Interviewer: The target is the regulatory protein ArsR from Bacteroidota: MRNTKVGINPEKLEAASELLRALAHPLRLQIIDFIDQSDAINVNKIYNTLKLEQSITSQHLRVLRTTDLVSTERDGKFIHYRVDYDKIDQTVKAIRNFLKK

The starting binder is a nanobody, numbered sequentially along its chain: QVQLQESGGGLVQAGGSLRLSCAASGTISSFRAVGWYRQAPGKERELVAGILGNGFTSYADSVKGRFTISRDNAKNTVYLQMNSLKPEDTAVYYCAVYRSLLSFLFGEYAYWGQGTQVTVSS

In silico complex, binder last:
Amino acid sequence: MRNTKVGINPEKLEAASELLRALAHPLRLQIIDFIDQSDAINVNKIYNTLKLEQSITSQHLRVLRTTDLVSTERDGKFIHYRVDYDKIDQTVKAIRNFLKK
Amino acid sequence: QVQLQESGGGLVQAGGSLRLSCAASGTISSFRAVGWYRQAPGKERELVAGILGNGFTSYADSVKGRFTISRDNAKNTVYLQMNSLKPEDTAVYYCAVYRSLLSFLFGEYAYWGQGTQVTVSS
């Protein structure tokens, strides 16, 4: 049986890897869930409610934002975070298909 | 405890329409995700439509443009409007609700209905 060369788009492969890394952290998953329940929320509310250090929370939010799992909206001094449901939907489809759920 | 009851299934000719309902005994607005699943004989259960967060809707590619999911919090009910039905849509349809986005993401801890049969004849 001859192996057929499969063209893999390197940019898509890197983006998929970064998305998987972003989701492979329990604390980031908890942050996503909390933002969803709160609709739109600033970082102070996130780390105070989840009992996290501010610097750790900001680092995790940066990862979530750069992978488009959350989006931001600046209102003066404050940044509000919101779940990107289109990105979550794509992720759910990929995970569920892999886990056959 | 949440109890779900599906209704609206039945036999319909190809090209026809059905509207499925899922009535909940608890407050359905407290759930962060609601999904309609289907399972044909000998096949795995699959998600066909979902409502996430504050109203984002999602569909499997096989039903996109034909099915519409909606919720009516006042009636504590979720609907699946199925138009342009095909024989391939024949299955038992289940509604499921999730208390969190994480539960929905991993497909865990859903509250399930009993299912309603949809049969599409050619």

Where does it sit?

Designer: On a mostly helical surface, where the target's hydrophobic L29, I32, Y85, I88, V92 and I95 lie among charged D33, D36, D86, D89 and R96. All three binder CDR loops reach it. Every structure and outcome here is a computed prediction, with no lab measurement behind it.

Interviewer: Binder S58, in CDR2, hydrogen-bonds to target D89. Is S to K at position 58 predicted to help or harm binding?

Designer: It helps, and this mutant becomes the best design so far. Lysine forms a salt bridge with D89, a likely reason for the gain. The pose also shifts: binder N54 hydrogen-bonds to target Y85 and binder L105 meets target I88 and D89, while binder Y37 loses its bond to target R96.

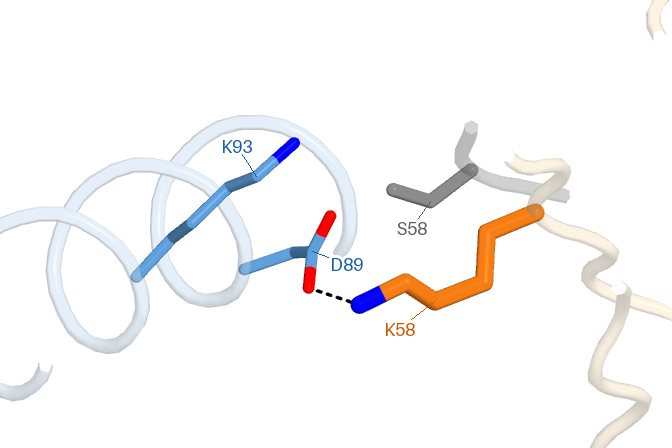
S to K at position 58 near D89 and K93, with the old side chain gray, the new one orange and target residues blue. Throughout, dashed lines are the polar contacts of just the one model drawn; some don't hold up in repeat predictions, and the text doesn't count them.

Interviewer: In CDR3, S100 grazes target D33, while F106 touches target V92 and R96. If I add S to L at position 100 and F to W at position 106, does predicted binding go down?

Designer: No, it goes up, and both changes carry forward. L100 rests against D33, and the larger tryptophan also reaches target I95. The backbones of binder L101 and L102 gain hydrogen bonds to D33. Fuller packing probably helps, though the changes share the credit.

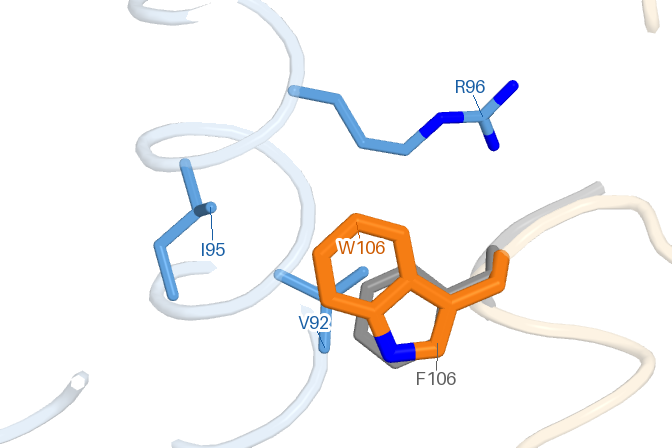
F to W at position 106, with target V92, I95 and R96.

Interviewer: L101, in CDR3, lies against target D36 and Y85, and W106 covers target V92, I95 and R96. Good or bad for predicted binding: L to F at position 101 with W to Y at position 106?

Designer: Very bad, so neither stays. F101 additionally reaches target I32, V83 and I88 but loses the backbone bond to D33, and Y106 no longer reaches I95. Either loss could outweigh the new packing.

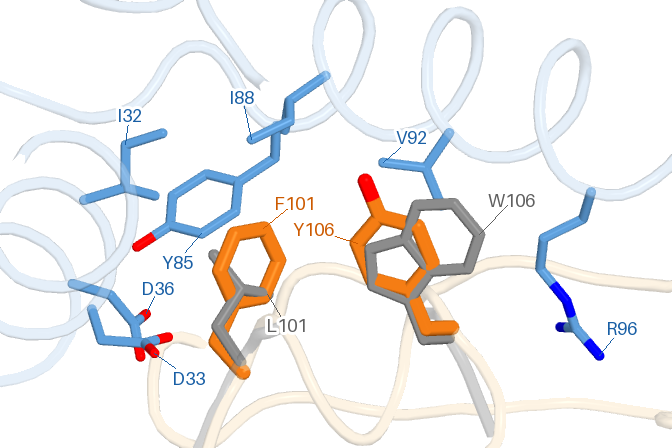
L to F at position 101 and W to Y at position 106, with target residues including D33, Y85 and V92.

Interviewer: R32, in CDR1, forms a salt bridge with target D36, and L102 touches target L29, I32, D33 and I88. Could R to T at position 32 with L to R at position 102 tighten the modelled hold?

Designer: No, it is far looser, and the binder cannot be placed reliably. Removing a salt bridge and putting a charge against hydrophobic residues are both plausible causes.

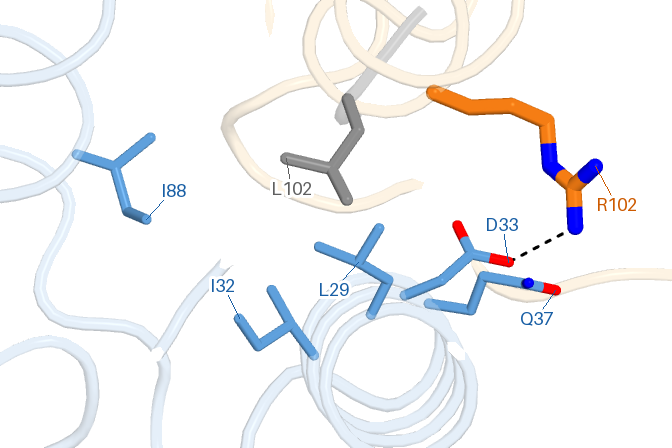
L to R at position 102, with target L29, I32, D33, Q37 and I88.

Interviewer: S30, in CDR1, has no lasting contact with the target. Say what S to K at position 30 does to the predicted interaction.

Designer: Nothing notable, so serine stays. Lysine finds no steady partner either, which suggests that positive charge offers little without an acid in reach.

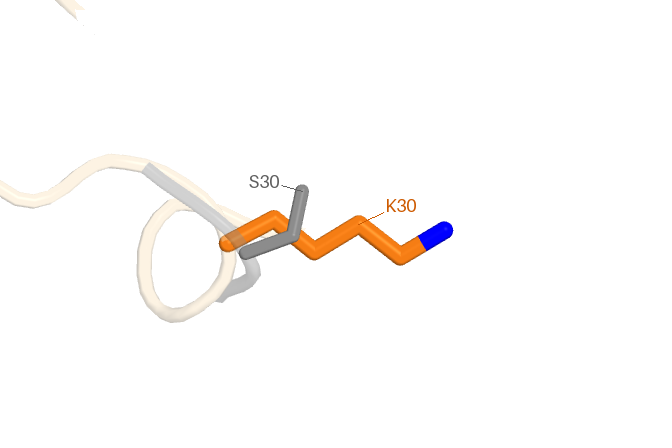
S to K at position 30, with no target residue near enough to draw.

Interviewer: N54, in CDR2, hydrogen-bonds to target Y85, while Y109, in CDR3, has no regular partner. Do N to P at position 54 and Y to N at position 109 help or harm predicted binding?

Designer: They help, giving a new best design so far. Proline lies against Y85 without the hydrogen bond, binder L52 loses touch with Y85, and N109 makes no steady contact. The contacts don't explain the gain. Proline may stiffen the loop, but neither change is tried alone.

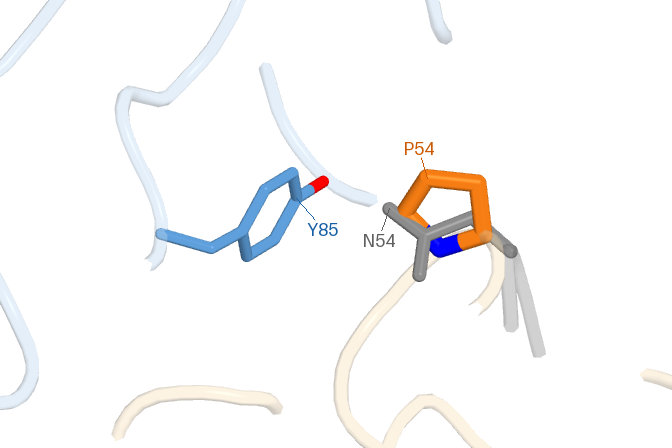
N to P at position 54, with target Y85.

Interviewer: G53, in CDR2, only brushes target D36 and Y85. With G to A at position 53, and W to F at position 106 beside target V92, I95 and R96, does predicted binding drop?

Designer: Yes, it drops. F106 keeps only V92. A53 meets Y85, but binder P54 loses that contact, and binder R32 trades its bond to the D36 backbone for one to Y85. Both the smaller ring and the rearranged loops may cost something.

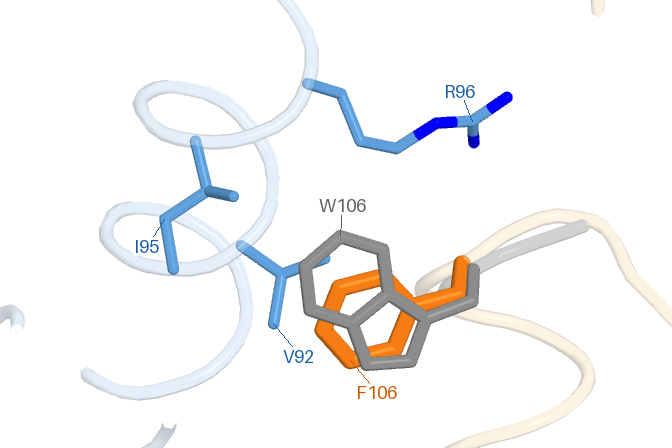
W to F at position 106, with target V92, I95 and R96.

Interviewer: K58 pairs with target D89, and L102 touches target L29, I32 and D33. Good or bad in the prediction: K to R at position 58 with L to E at position 102?

Designer: Bad. Arginine keeps the salt bridge, while glutamate loses I32 and puts negative charge beside D33. I suspect that repulsion, though the pair leaves it unproven.

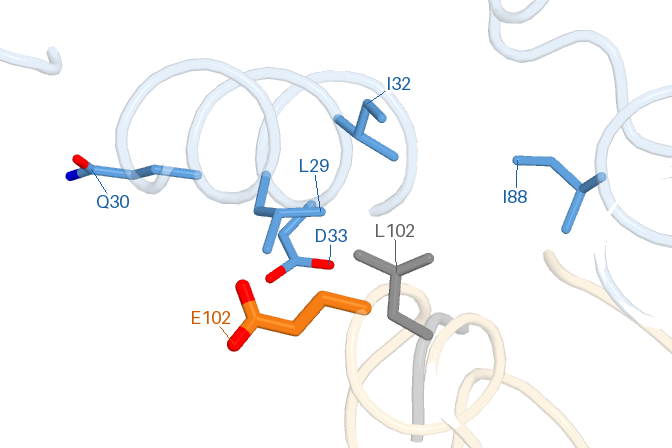
L to E at position 102, with target L29, Q30, I32, D33 and I88.

Interviewer: L105, in CDR3, sits on target I88, D89 and V92, its backbone bonded to target R96. Could L to M at position 105 give a tighter predicted hold?

Designer: No, a looser one. Methionine keeps I88 and V92 but loses D89, and the R96 bond passes to binder F104. Binder L102 and W106 lose packing too, so branched leucine may seat the whole loop better.

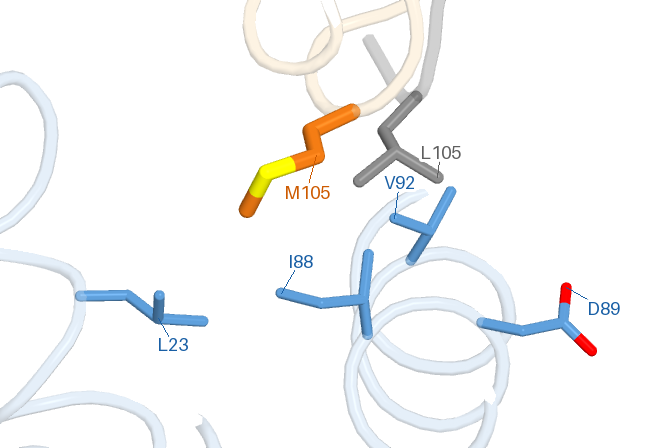
L to M at position 105, with target L23, I88, D89 and V92.

Interviewer: Besides its salt bridge, R32 bonds to the backbone of target D36 and touches target Q37. What does R to E at position 32 do to the modelled interaction?

Designer: It loosens it greatly. Glutamate still touches Q37, but both bonds vanish and like charges face each other. This single change suggests that the pairing with D36 is an anchor.

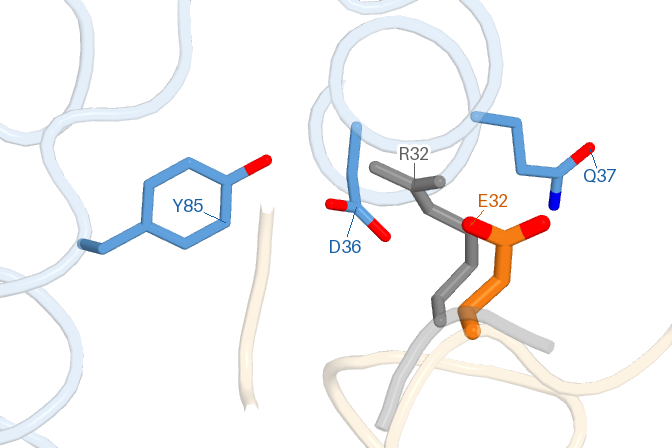
R to E at position 32, with target D36, Q37 and Y85.

Interviewer: F56, in CDR2, rests on target Y85 and D86, and L101 on target D36 and Y85. Are F to G at position 56 and L to E at position 101 expected to help or harm binding?

Designer: They harm it severely, and no dependable pose emerges. Glycine removes a ring from Y85, and glutamate would bring an acid near D33 and D36. Either might be enough.

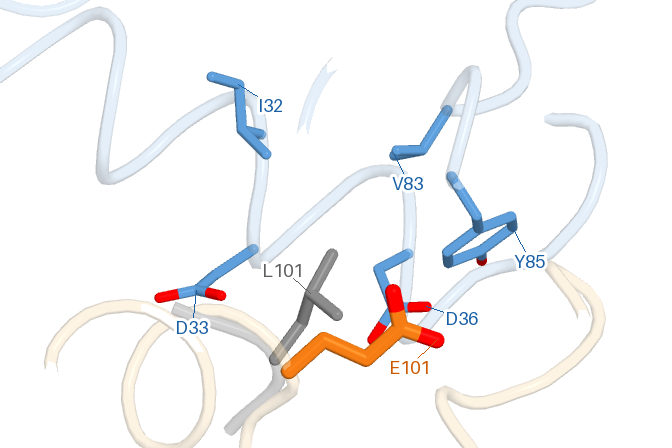
L to E at position 101, overlaid on the earlier pose, with target I32, D33, D36, V83 and Y85.

Interviewer: L102 touches target L29, I32 and D33, and L105 target I88, D89 and V92. If I introduce L to F at both positions, does predicted binding go down?

Designer: Yes, steeply. F105 keeps leucine's contacts. F102 reaches target L23 and I88 but loses D33, backbone bond included, and binder L100 leaves D33 too. The extra bulk may pull the loop off that aspartate.

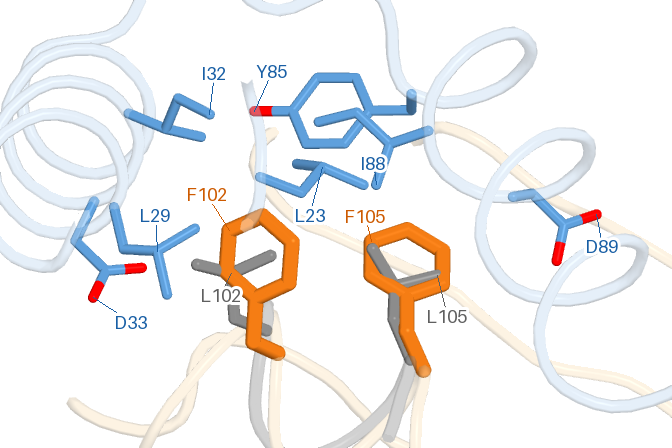
L to F at positions 102 and 105, with target residues including L23, D33 and I88.

Interviewer: R32 pairs with target D36, and P54 leans on target Y85. Good or bad for predicted binding: R to N at position 32 with P to L at position 54?

Designer: Very bad, with no trustworthy placement. Short, neutral asparagine cannot form the salt bridge, which fits the other losses at position 32, although replacing proline may contribute.

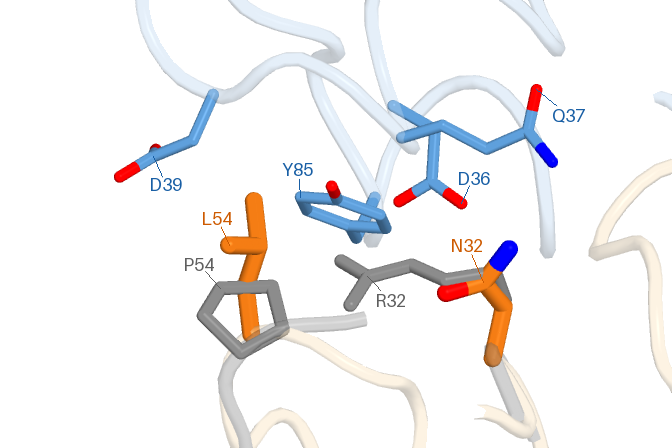
R to N at position 32 and P to L at position 54, overlaid on the earlier pose, with target D36, Q37, D39 and Y85.

Interviewer: L101 lies on target D36 and Y85, its backbone bonded to target D33. Could L to Q at position 101 alone tighten the computed hold?

Designer: No, it is much looser, and the pose becomes uncertain. Glutamine is similar in size but polar, so the spot beside Y85 seems to need leucine's nonpolar shape.

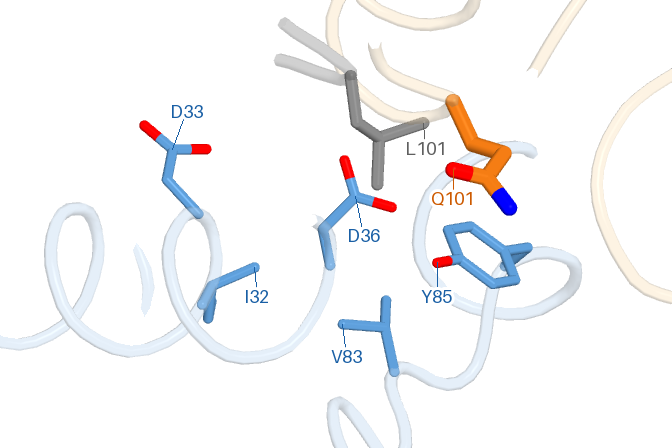
L to Q at position 101, with target I32, D33, D36, V83 and Y85.

Interviewer: Say what that same change does to the predicted interaction alongside L to Y at position 105, where leucine covers target I88, D89 and V92.

Designer: It loosens it greatly, again without a reliable pose. Glutamine does that on its own, so we learn only that tyrosine doesn't compensate.

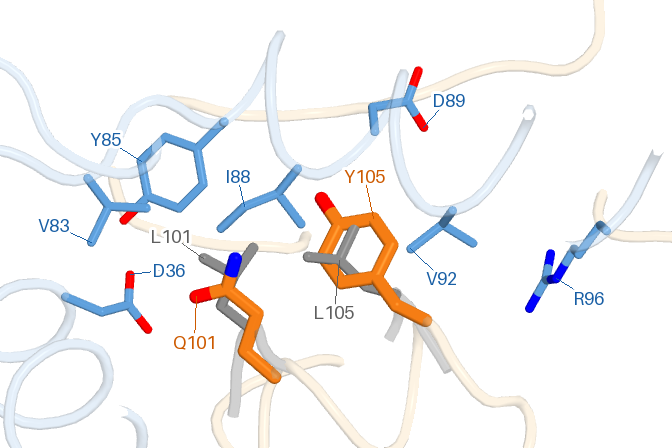
L to Q at position 101 and L to Y at position 105, with target residues including D36, Y85, I88 and V92.

Interviewer: G53 just skims target D36 and Y85. Does G to D at position 53 help or harm predicted binding?

Designer: It harms it badly. Aspartate finds no steady partner. As in the alanine mutant, binder R32 loses target Q37 and the D36 backbone bond, and binder P54 leaves Y85. A side chain here probably disturbs its neighbours, and negative charge near D36 may add to that.

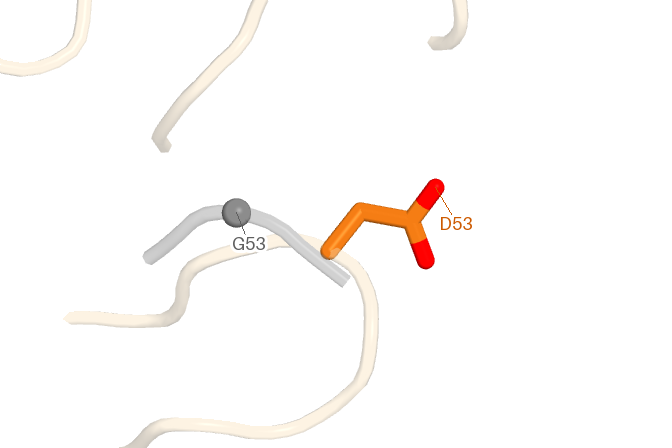
G to D at position 53, with the old binder overlaid on the new pose and no target residue near enough to draw.

Interviewer: Take L101, on target D36 and Y85, and L105, on target I88, D89 and V92. With L to K at position 101 and L to M at position 105, does predicted binding fall?

Designer: Yes, sharply, and no convincing pose remains. Methionine alone costs less, which points to lysine. Even beside acidic residues, positive charge apparently cannot replace leucine's fit.

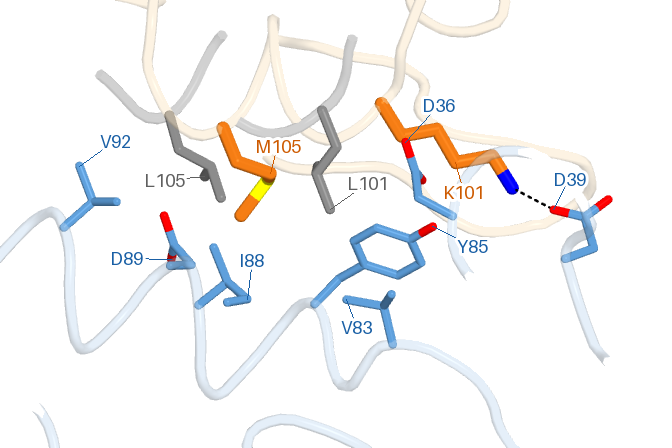
L to K at position 101 and L to M at position 105, with target residues including D36, Y85, I88 and V92.

Interviewer: F56 touches target Y85 and D86, and L100 touches target D33. Good or bad for modelled binding: F to Y at position 56 with L to S at position 100?

Designer: Bad. Tyrosine adds a hydrogen bond to D86, but serine hardly reaches D33, and binder L102 loses target I32 and its backbone bond to D33. That suggests L100 supports the loop, though tyrosine's own effect is unknown.

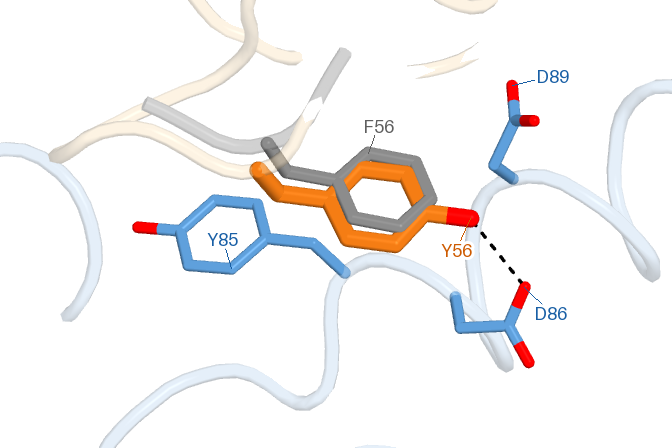
F to Y at position 56, with target Y85, D86 and D89.

Interviewer: Which design comes out best overall?

Designer: The mutant carrying P54, K58, L100, W106 and N109. It is predicted to bind far better than the start, with a confidently modelled interface: QVQLQESGGGLVQAGGSLRLSCAASGTISSFRAVGWYRQAPGKERELVAGILGPGFTKYADSVKGRFTISRDNAKNTVYLQMNSLKPEDTAVYYCAVYRLLLSFLWGENAYWGQGTQVTVSS

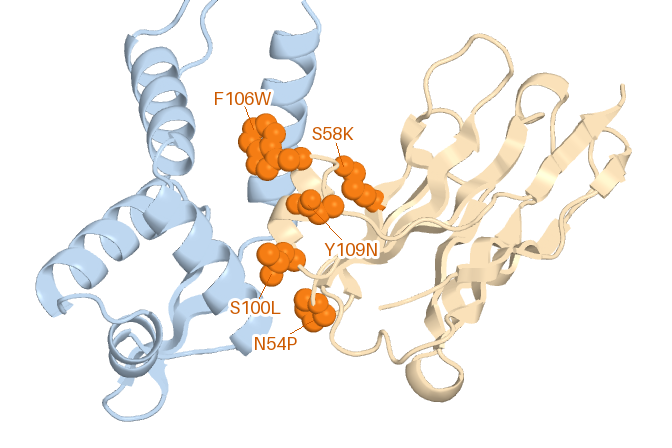
The final complex, with the target pale blue, the binder pale orange and side chains differing from the start as orange spheres.

Interviewer: What does this target want from a binder?

Designer: The predictions favor a hydrophobic CDR3 supported by salt bridges, from binder R32 to target D36 and binder K58 to target D89. Leucine is preferred at 101, against target Y85, and at 105, against target I88 and V92. With less certainty, because they are only changed in pairs, L100 and L102 suit the area around target D33, W106 spans target V92, I95 and R96, and P54 and F56 cover target Y85. Backbone bonds from binder 101 and 102 to D33 are worth preserving.

They also favor keeping glycine at 53, and avoiding acids near target D33 and D36, polar or charged side chains at 101, and probably aromatic rings at 101 and 102, even where those reach more of the target.